Engineer: Which surface of the target does the binder cover? The target is the NadR/Ttd14 AAA domain-containing protein from Solidesulfovibrio, possibly just one domain of it, and the binder is a 63-residue minibinder.
Target sequence: MTADELQEAIWRVDGIRVVIFTDAVTPLPFNEAWSDAFPGDRTVAEYRQARLRQLTDAGIGYAILDGTFEAPSNRIVLQALRASYKQNGAFG
Starting binder sequence: SLLDEIKEEVEKKIEEGKISSVKELKSYLLNALKLLDSPKDKNKLAKFYLEVAERPEFKRKSR

Modelled complex:
């Protein structure tokens, strides 16, 4: 799975804009068990640990962007992050 | 492609000094996102933004 494919899978499943900084075709793991969006009452920090840790473990840089092209606080919940895309019309 | 045209126009505006801050860059690209139909292209534009925003000419106004 390429970085482009993984980014789109994350957007489709979780509704979170994650930008992955690799151009190489790498074996980027995507867990097919991710059929549902990560819970909106969980924080960005929890999301990074639960679903993006695989990128960190592989040494792959990434960034999460909110609806204004800013990095969200790790302490906000995903519901707020997802709402930022709708409020600004960005990404969605 | 429209994505390539947007990138090209951004580079031109930077060269001409019409985009000279991260605020101006972000504002232009947030509007350009609305022109793209594909989520894949929108993500590529976000990646482009992050790469450009790290250029030295823009870092002088960062926090």
């Amino acid at each position: 799975m390429t970085a482009d494919e993984l980014q789109e899978a994350i957007w489709r499943v979780d509704g979170i804009r994650v930008v992955i900084f690799t151009d190489a075709v790498t074996p980027l793991p995507f867990n097919e068990a991710w059929s549902d969006a990560f819970p909106g009452d969980r924080t960005v920090a929890e999301y990074r640990q639960a679903r993006l840790r695989q990128l960190t473990d592989a040494g792959i840089g990434y960034a999460i962007l909110d609806g204004t092209f800013e990095a969200p606080s790790n302490r906000i919940v995903l519901q707020a992050l997802r709402a930022s895309y709708k409020q600004n019309g960005a990404f969605g | 492609s429209l994505l390539d045209e947007i990138k090209e126009e951004v580079e031109k505006k930077i060269e001409e000094g019409k985009i000279s801050s991260v605020k101006e860059l972000k504002s232009y690209l947030l509007n350009a996102l609305k022109l793209l139909d594909s989520p894949k292209d929108k993500n590529k534009l976000a990646k482009f933004y992050l790469e450009v925003a790290e250029r030295p000419e823009f870092k002088r106004k960062s926090r």

Analyst: It covers a mixed surface. At one end is a greasy loop region, with the target's Phe69 and Phe91 beside the acidic Glu70. In the middle are strand residues Val19 and Leu65, with Phe21 next to them. At the other end are polar and charged groups: Asp4, Gln7, Glu8 and Arg17. The binder's helix 2 uses Lys26, Leu29, Leu30 and Leu33 around the Phe69 loop. Its helix 3 runs across the rest, with Asn43, Lys47, Tyr49 and Leu50 among its contacts. Both the structures and the effects on binding discussed here are computed, so each verdict is a prediction, not a measurement.

Engineer: The starting design is the current lead. I need a binder at least as good. Does the mutant with threonine in place of Leu30 and glutamine in place of Asn43 clear that bar?

Analyst: No, it is predicted to fall short, so the lead stays. In the lead, Leu30 on helix 2 touches the target's Thr68 and Phe69, while Asn43 on helix 3 hydrogen-bonds to Gln7 and Arg17. The mutant's placement is too uncertain to show what replaces those contacts. The two substitutions came together, so neither can be blamed alone.

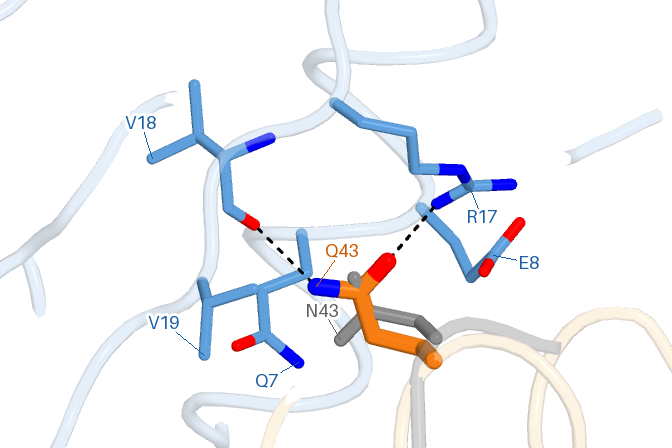
Glutamine in place of the binder's Asn43, with the old side chain in gray, the new one in orange and target residues Gln7, Glu8, Arg17, Val18 and Val19 in blue. Throughout, dashed lines are the polar contacts of just the one model drawn; only those that persist from model to model count as bonds in the text.

Engineer: Comment on whether serine in place of Leu30, together with aspartate in place of Asn43, favours or disfavours binding to the target.

Analyst: The pair is predicted to disfavour binding, and the current lead is unchanged. The same two positions are at stake: Leu30 against Thr68 and Phe69, Asn43 against Gln7 and Arg17. An acidic side chain might be expected to suit the target's Arg17, so charge there doesn't explain the loss. No reliable pose is available to settle it.

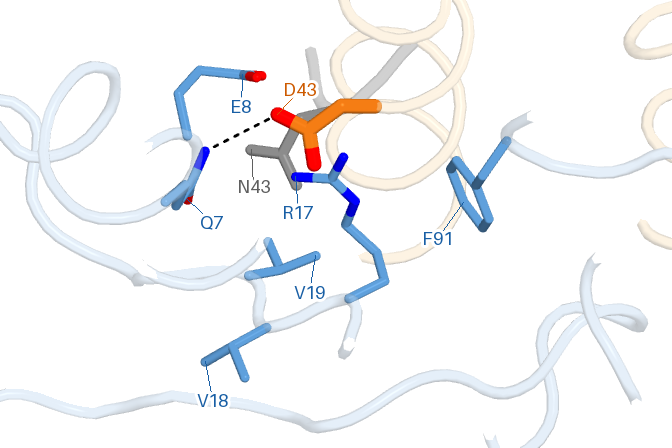
Aspartate in place of the binder's Asn43, near target residues Gln7, Glu8, Arg17, Val18, Val19 and Phe91.

Engineer: Is glutamate in place of Lys26, combined with serine in place of Pro39, likely to strengthen binding?

Analyst: No, the prediction is that it weakens it, and the lead stands. Lys26, on helix 2, lies against the target's Phe69 and forms a salt bridge with Glu70. Glutamate would put a negative charge near another negative charge, a likely reason for the loss. Pro39, on helix 3, makes only marginal contact with Glu8, Trp11 and Arg17, but its share can't be separated out. The mutant's own contacts can't be read with confidence.

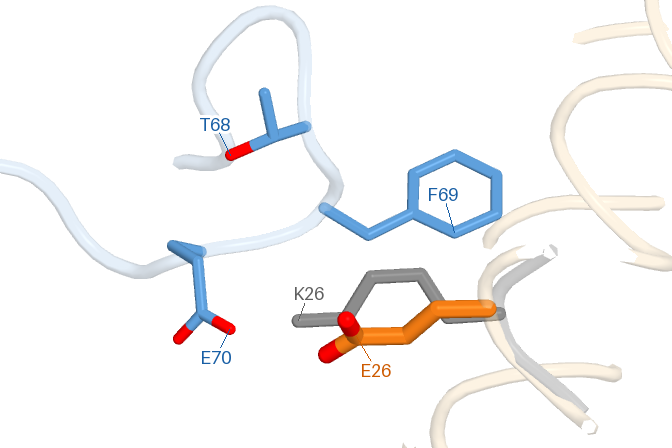
Glutamate in place of the binder's Lys26, laid onto the earlier design's pose, near target residues Thr68, Phe69 and Glu70.

Engineer: I need a match for the current lead or better. Does the mutant with methionine in place of Lys47 and alanine in place of Arg63 manage it?

Analyst: No, it is expected to fall short, and the lead is kept. Lys47, on helix 3, rests on the target's Val19. Arg63, in the binder's terminal loop, has no lasting contact with the target. Methionine can still offer a greasy surface but gives up the positive charge, which may be what costs it. That remains a guess, since the pair was tested together and the modelled pose is unreliable.

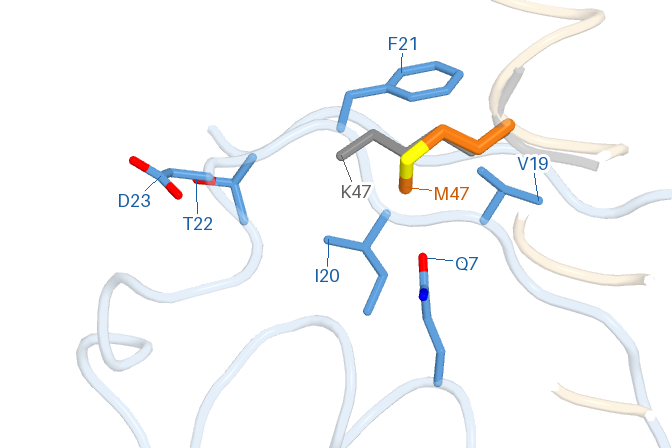
Methionine in place of the binder's Lys47, near target residues Gln7, Val19, Ile20, Phe21, Thr22 and Asp23.

Engineer: Comment on whether glycine in place of Leu29 favours or disfavours binding.

Analyst: It is predicted to disfavour binding, and the lead keeps Leu29. This helix 2 residue lies on the target's Phe69. Glycine has no side chain to cover that ring, which probably explains the drop. Here the substitution stands alone, so the effect belongs to position 29, even though the mutant's pose is unclear.

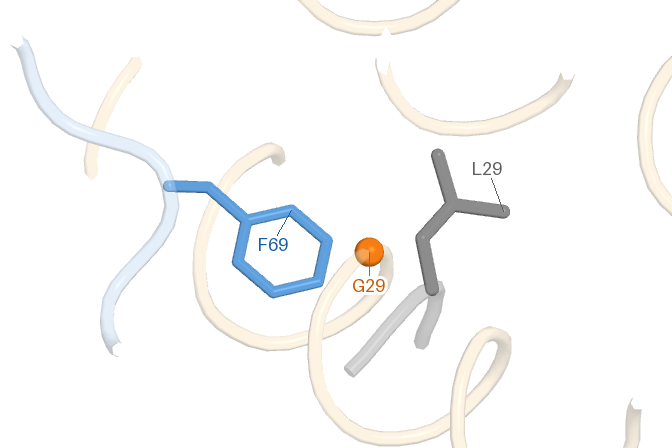
Glycine in place of the binder's Leu29, near target residue Phe69.

Engineer: Is tyrosine in place of Lys40 likely to strengthen binding?

Analyst: No, it is probably neutral by prediction, and the lead keeps Lys40. This residue, on helix 3, touches the target's acidic Asp4 and Glu8. Tyrosine still reaches Glu8 but no longer Asp4. It swaps a positive charge for an aromatic ring, and the near-tie suggests that the charge matters little here.

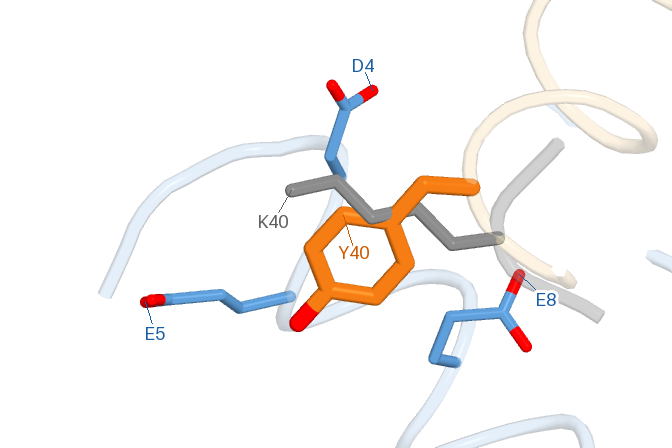
Tyrosine in place of the binder's Lys40, near target residues Asp4, Glu5 and Glu8.

Engineer: The bar is still the current lead. Does the mutant with histidine in place of Lys42 and arginine in place of Lys47 clear it?

Analyst: Yes, and it is predicted to surpass it, so both substitutions are carried forward. Both positions are on helix 3. Residue 42 stays against the target's Phe91 as histidine. Arg47 keeps Val19, adds Phe21 and hydrogen-bonds to the backbone of Ile20. Arginine keeps lysine's charge while offering more ways to hydrogen-bond, a plausible source of the gain, though histidine may contribute too.

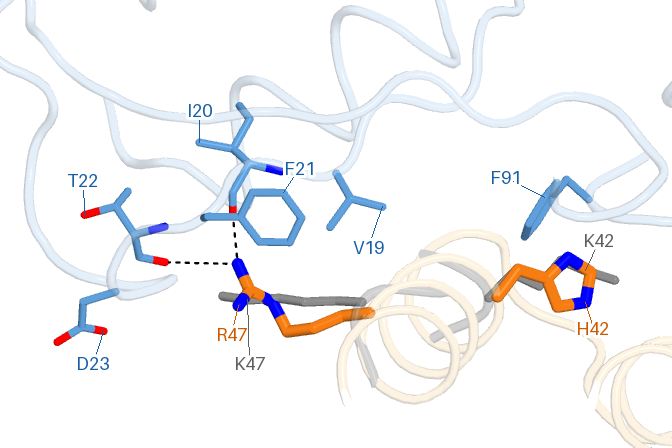
Arginine in place of Lys47 and histidine in place of Lys42 on the binder, near target residues Val19, Ile20, Phe21, Thr22, Asp23 and Phe91.

Engineer: Working from that lead, comment on whether methionine in place of Leu30, with tyrosine in place of Leu50, favours or disfavours binding.

Analyst: The mutant is predicted to disfavour binding, and the lead is retained. Yet it looks well connected. Met30 touches Thr68, Phe69 and Asn88, where Leu30 reached only Phe69. Tyr50 keeps Val19, Phe21 and Leu65 and adds Ala63. Arg47 also gains a salt bridge with Asp4 and a hydrogen bond to Gln7, while Pro39 loses Trp11. The contacts don't account for the result; bulkier tyrosine may fit less comfortably among those greasy residues.

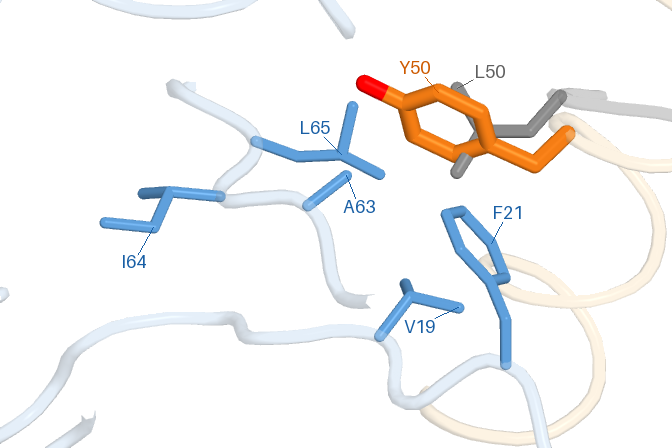
Tyrosine in place of the binder's Leu50, near target residues Val19, Phe21, Ala63, Ile64 and Leu65.

Engineer: Is leucine in place of Pro39, along with phenylalanine in place of Tyr49, likely to strengthen binding?

Analyst: No, it is predicted to weaken it by a large margin, and the lead is unchanged. Both residues are on helix 3: Pro39 touches the target's Trp11, and Tyr49 lies on Phe69. Phenylalanine keeps the ring but loses tyrosine's hydroxyl. Whether that or the loss of proline does the damage is unknown, and the new contacts can't be trusted.

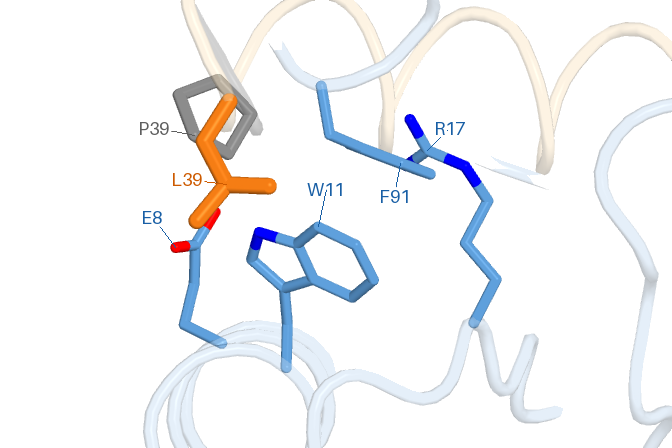
Leucine in place of the binder's Pro39, near target residues Glu8, Trp11, Arg17 and Phe91.

Engineer: Does the mutant with methionine in place of Tyr49 at least equal the current lead?

Analyst: No, it is predicted to fall short, and Tyr49 stays. Met49 still covers Phe69, and the mutant even gains hydrogen bonds from Lys26 to the backbone of Phe69 and from His42 to that of Phe91. The contact changes therefore don't explain the loss. Methionine lacks tyrosine's aromatic ring and hydroxyl, and this region may need both.

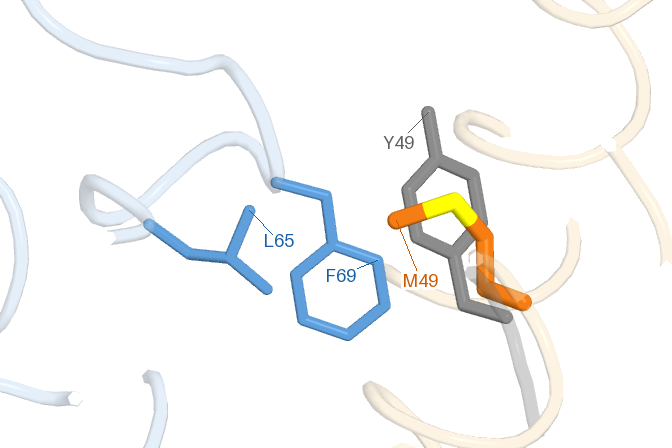
Methionine in place of the binder's Tyr49, near target residues Leu65 and Phe69.

Engineer: Comment on whether leucine in place of Lys26, paired with glutamate in place of Asn43, favours or disfavours binding.

Analyst: It is predicted to disfavour binding strongly, and neither substitution is kept. In the lead, Lys26 touches Phe69 and pairs with Glu70, while Asn43 hydrogen-bonds to Gln7 and to the backbone of Val18 and lies against Arg17. Leucine removes the charge facing Glu70, a likely part of the cost. Glutamate's share can't be isolated, and the pose is too doubtful to help.

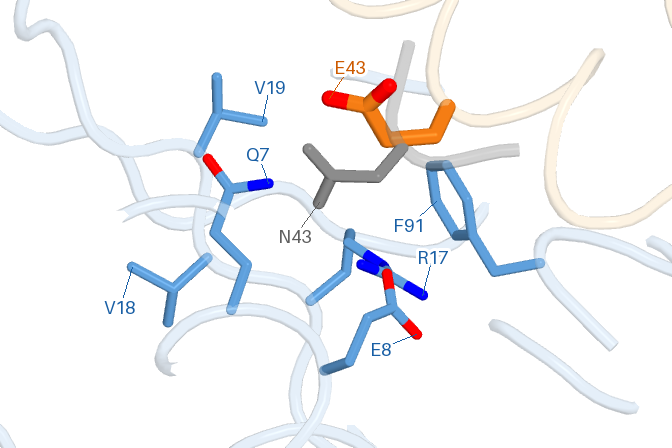
Glutamate in place of the binder's Asn43, near target residues Gln7, Glu8, Arg17, Val18, Val19 and Phe91.

Engineer: Is leucine in place of Arg47 likely to strengthen binding?

Analyst: No, it probably weakens it, and the predicted loss is large. Arg47 remains in the lead. It lies on Val19 and Phe21 and hydrogen-bonds to the backbone of Ile20. Leucine can offer greasy contact but cannot make that side-chain hydrogen bond, which likely explains much of the fall. As a lone substitution, it points clearly at position 47, though no dependable pose shows the new arrangement.

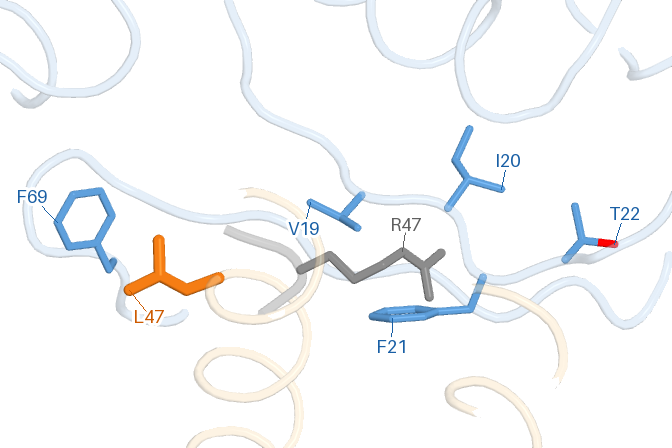
Leucine in place of the binder's Arg47, near target residues Val19, Ile20, Phe21, Thr22 and Phe69.

Engineer: Can the mutant with tryptophan in place of Ala46 and histidine in place of Arg47 hold its own against the current lead?

Analyst: No, it is predicted to fall far short, and the lead stays put. Ala46 is a small helix 3 residue against the target's Phe91, next to Arg47 with its Val19, Phe21 and Ile20 contacts. Tryptophan is much larger and may crowd the interface, while histidine is shorter than arginine. The two effects are entangled, and the mutant's contacts are unresolved.

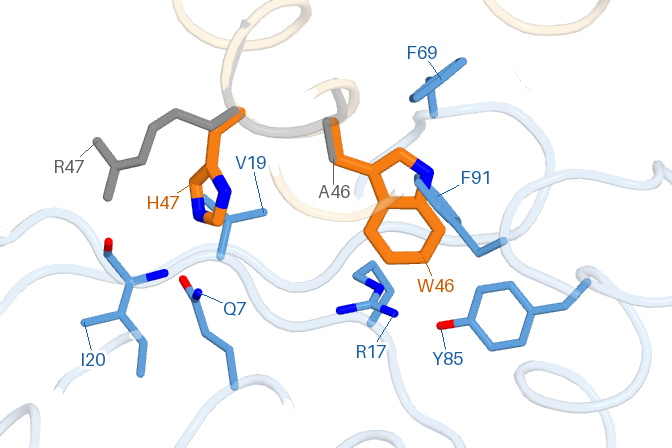
Tryptophan in place of Ala46 and histidine in place of Arg47 on the binder, laid onto the earlier design's pose, near target residues Gln7, Arg17, Val19, Ile20, Phe69, Tyr85 and Phe91.

Engineer: Comment on whether glutamine in place of Asn43, on its own, favours or disfavours binding.

Analyst: It is predicted to favour binding, so Gln43 joins the lead. Asn43 already hydrogen-bonds to Gln7 and the backbone of Val18. Gln43 keeps both and adds a hydrogen bond to Arg17. Ala46 also touches Arg17, and Arg47 gains a hydrogen bond to Gln7. Glutamine has the same amide on a longer side chain, which probably helps it reach. The earlier failure alongside threonine at position 30 therefore doesn't condemn glutamine here.

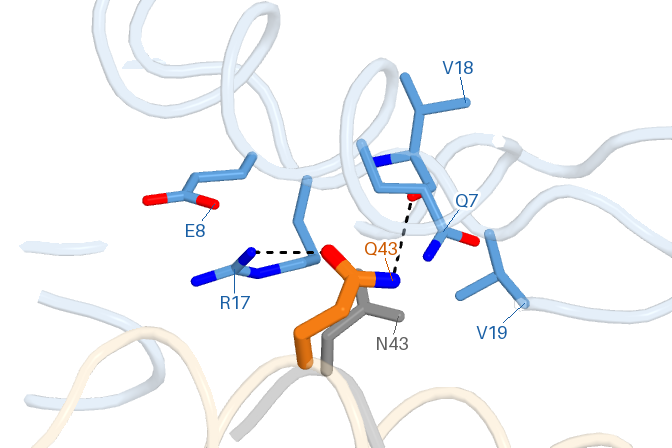
Glutamine in place of the binder's Asn43, near target residues Gln7, Glu8, Arg17, Val18 and Val19.

Engineer: Is valine in place of Tyr49, with isoleucine in place of Leu50, likely to strengthen binding?

Analyst: No, the prediction is a large weakening, and the lead keeps Tyr49 and Leu50. Val49 still touches Phe69, and Ile50 still meets Val19, Phe21 and Leu65, but Ala46 loses Phe91. Valine is smaller than tyrosine and has no ring, so it probably covers Phe69 less well. Isoleucine's part is unknown.

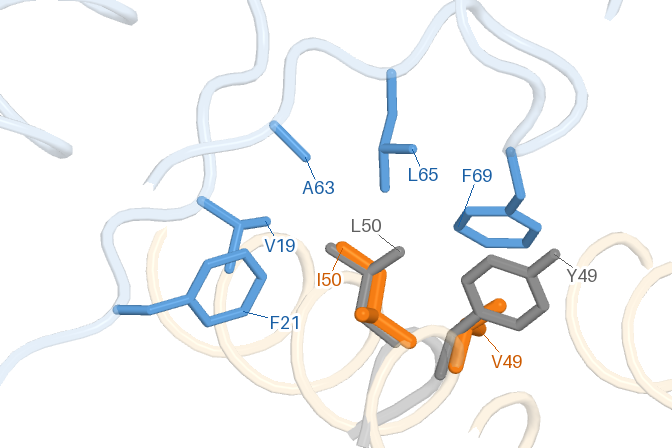
Isoleucine in place of Leu50 and valine in place of Tyr49 on the binder, near target residues Val19, Phe21, Ala63, Leu65 and Phe69.

Engineer: Does the mutant with methionine in place of Lys26 and tyrosine in place of Arg47 reach the level of the current lead?

Analyst: No, it is predicted to land far below it, and nothing changes in the lead. Lys26 pairs with Glu70 there, and Arg47 hydrogen-bonds to Gln7 and the backbone of Ile20 while resting on Val19. Both replacements discard a positive charge, which probably hurts, but the pair doesn't show which loss matters more. The pose is again too uncertain to read.

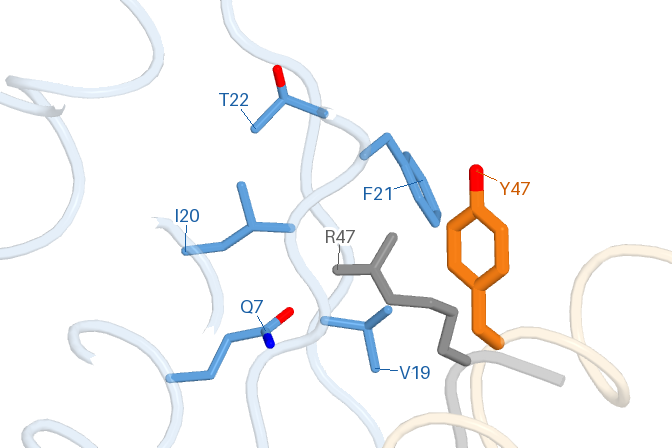
Tyrosine in place of the binder's Arg47, near target residues Gln7, Val19, Ile20, Phe21 and Thr22.

Engineer: Comment on whether arginine in place of Lys26, with threonine in place of Leu30, favours or disfavours binding.

Analyst: Together they are predicted to favour binding, and both enter the lead. Arg26 still lies against Phe69 and Glu70, keeping a positive charge beside the acid, although the salt bridge is no longer seen. Thr30 gives up Phe69 but touches Thr68 and Asn88, polar neighbours that suit its hydroxyl. Leu45 newly reaches Phe69. The credit can't be divided between the two.

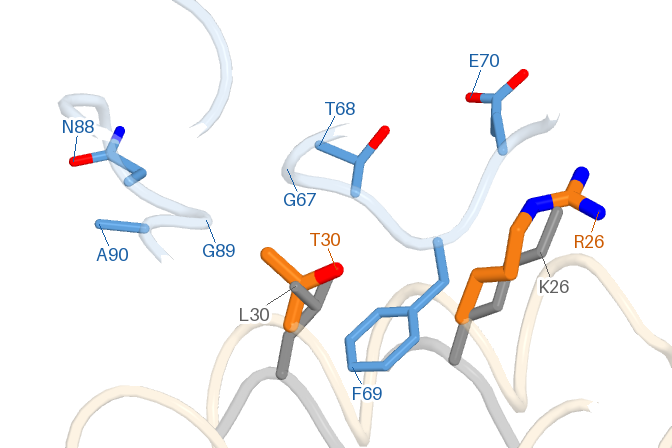
Threonine in place of Leu30 and arginine in place of Lys26 on the binder, near target residues Gly67, Thr68, Phe69, Glu70, Asn88, Gly89 and Ala90.

Engineer: Which design finishes best overall?

Analyst: This last mutant does, and it is predicted to be far better than the starting design. It carries Arg26, Thr30, His42, Gln43 and Arg47.
Final binder sequence: SLLDEIKEEVEKKIEEGKISSVKELRSYLTNALKLLDSPKDHQKLARFYLEVAERPEFKRKSR

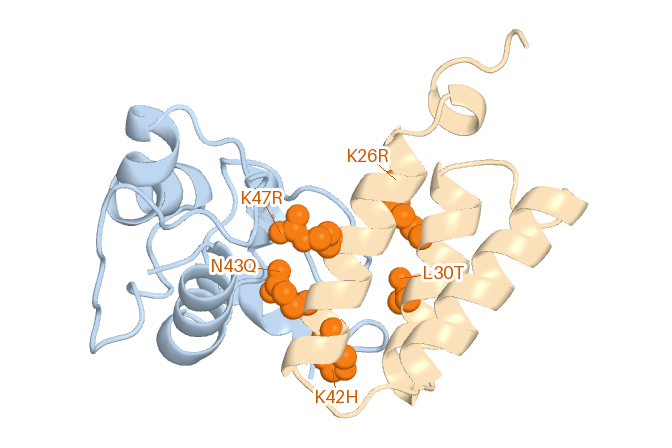
The whole final complex, with the target in pale blue, the binder in pale orange and the side chains that differ from the start as orange spheres.

Engineer: What does this target want from a binder?

Analyst: The predictions favour a greasy core with well-placed polar and positive groups around it. Against the target's Phe69, keep Leu29 and Tyr49: glycine at 29 and methionine at 49 each lose on their own, and phenylalanine or valine at 49 loses in company. Leu50 suits Val19, Phe21 and Leu65, though its replacements were only tested in pairs.

Position 26 wants a positive charge near Glu70. Glutamate, leucine and methionine all sit in losing pairs, while arginine sits in a winning one. Position 47 favours arginine, which combines contact with Val19 and hydrogen bonding to the backbone of Ile20. Leucine alone is much worse there, and methionine, histidine and tyrosine fail in combination.

At position 43, a long, neutral amide works best near Gln7, Arg17 and Val18; the acidic versions lose, though never tested alone. Position 30 depends on its surroundings, since threonine appears in both a losing and a winning pair. Histidine at 42 is promising against Phe91 but unproven by itself, and position 40 tolerates change. What to avoid is stripping the charge from 26 or 47, or trimming the side chains that cover Phe69. Bulk at position 46 is a more tentative warning, because tryptophan was tried only alongside a change at 47.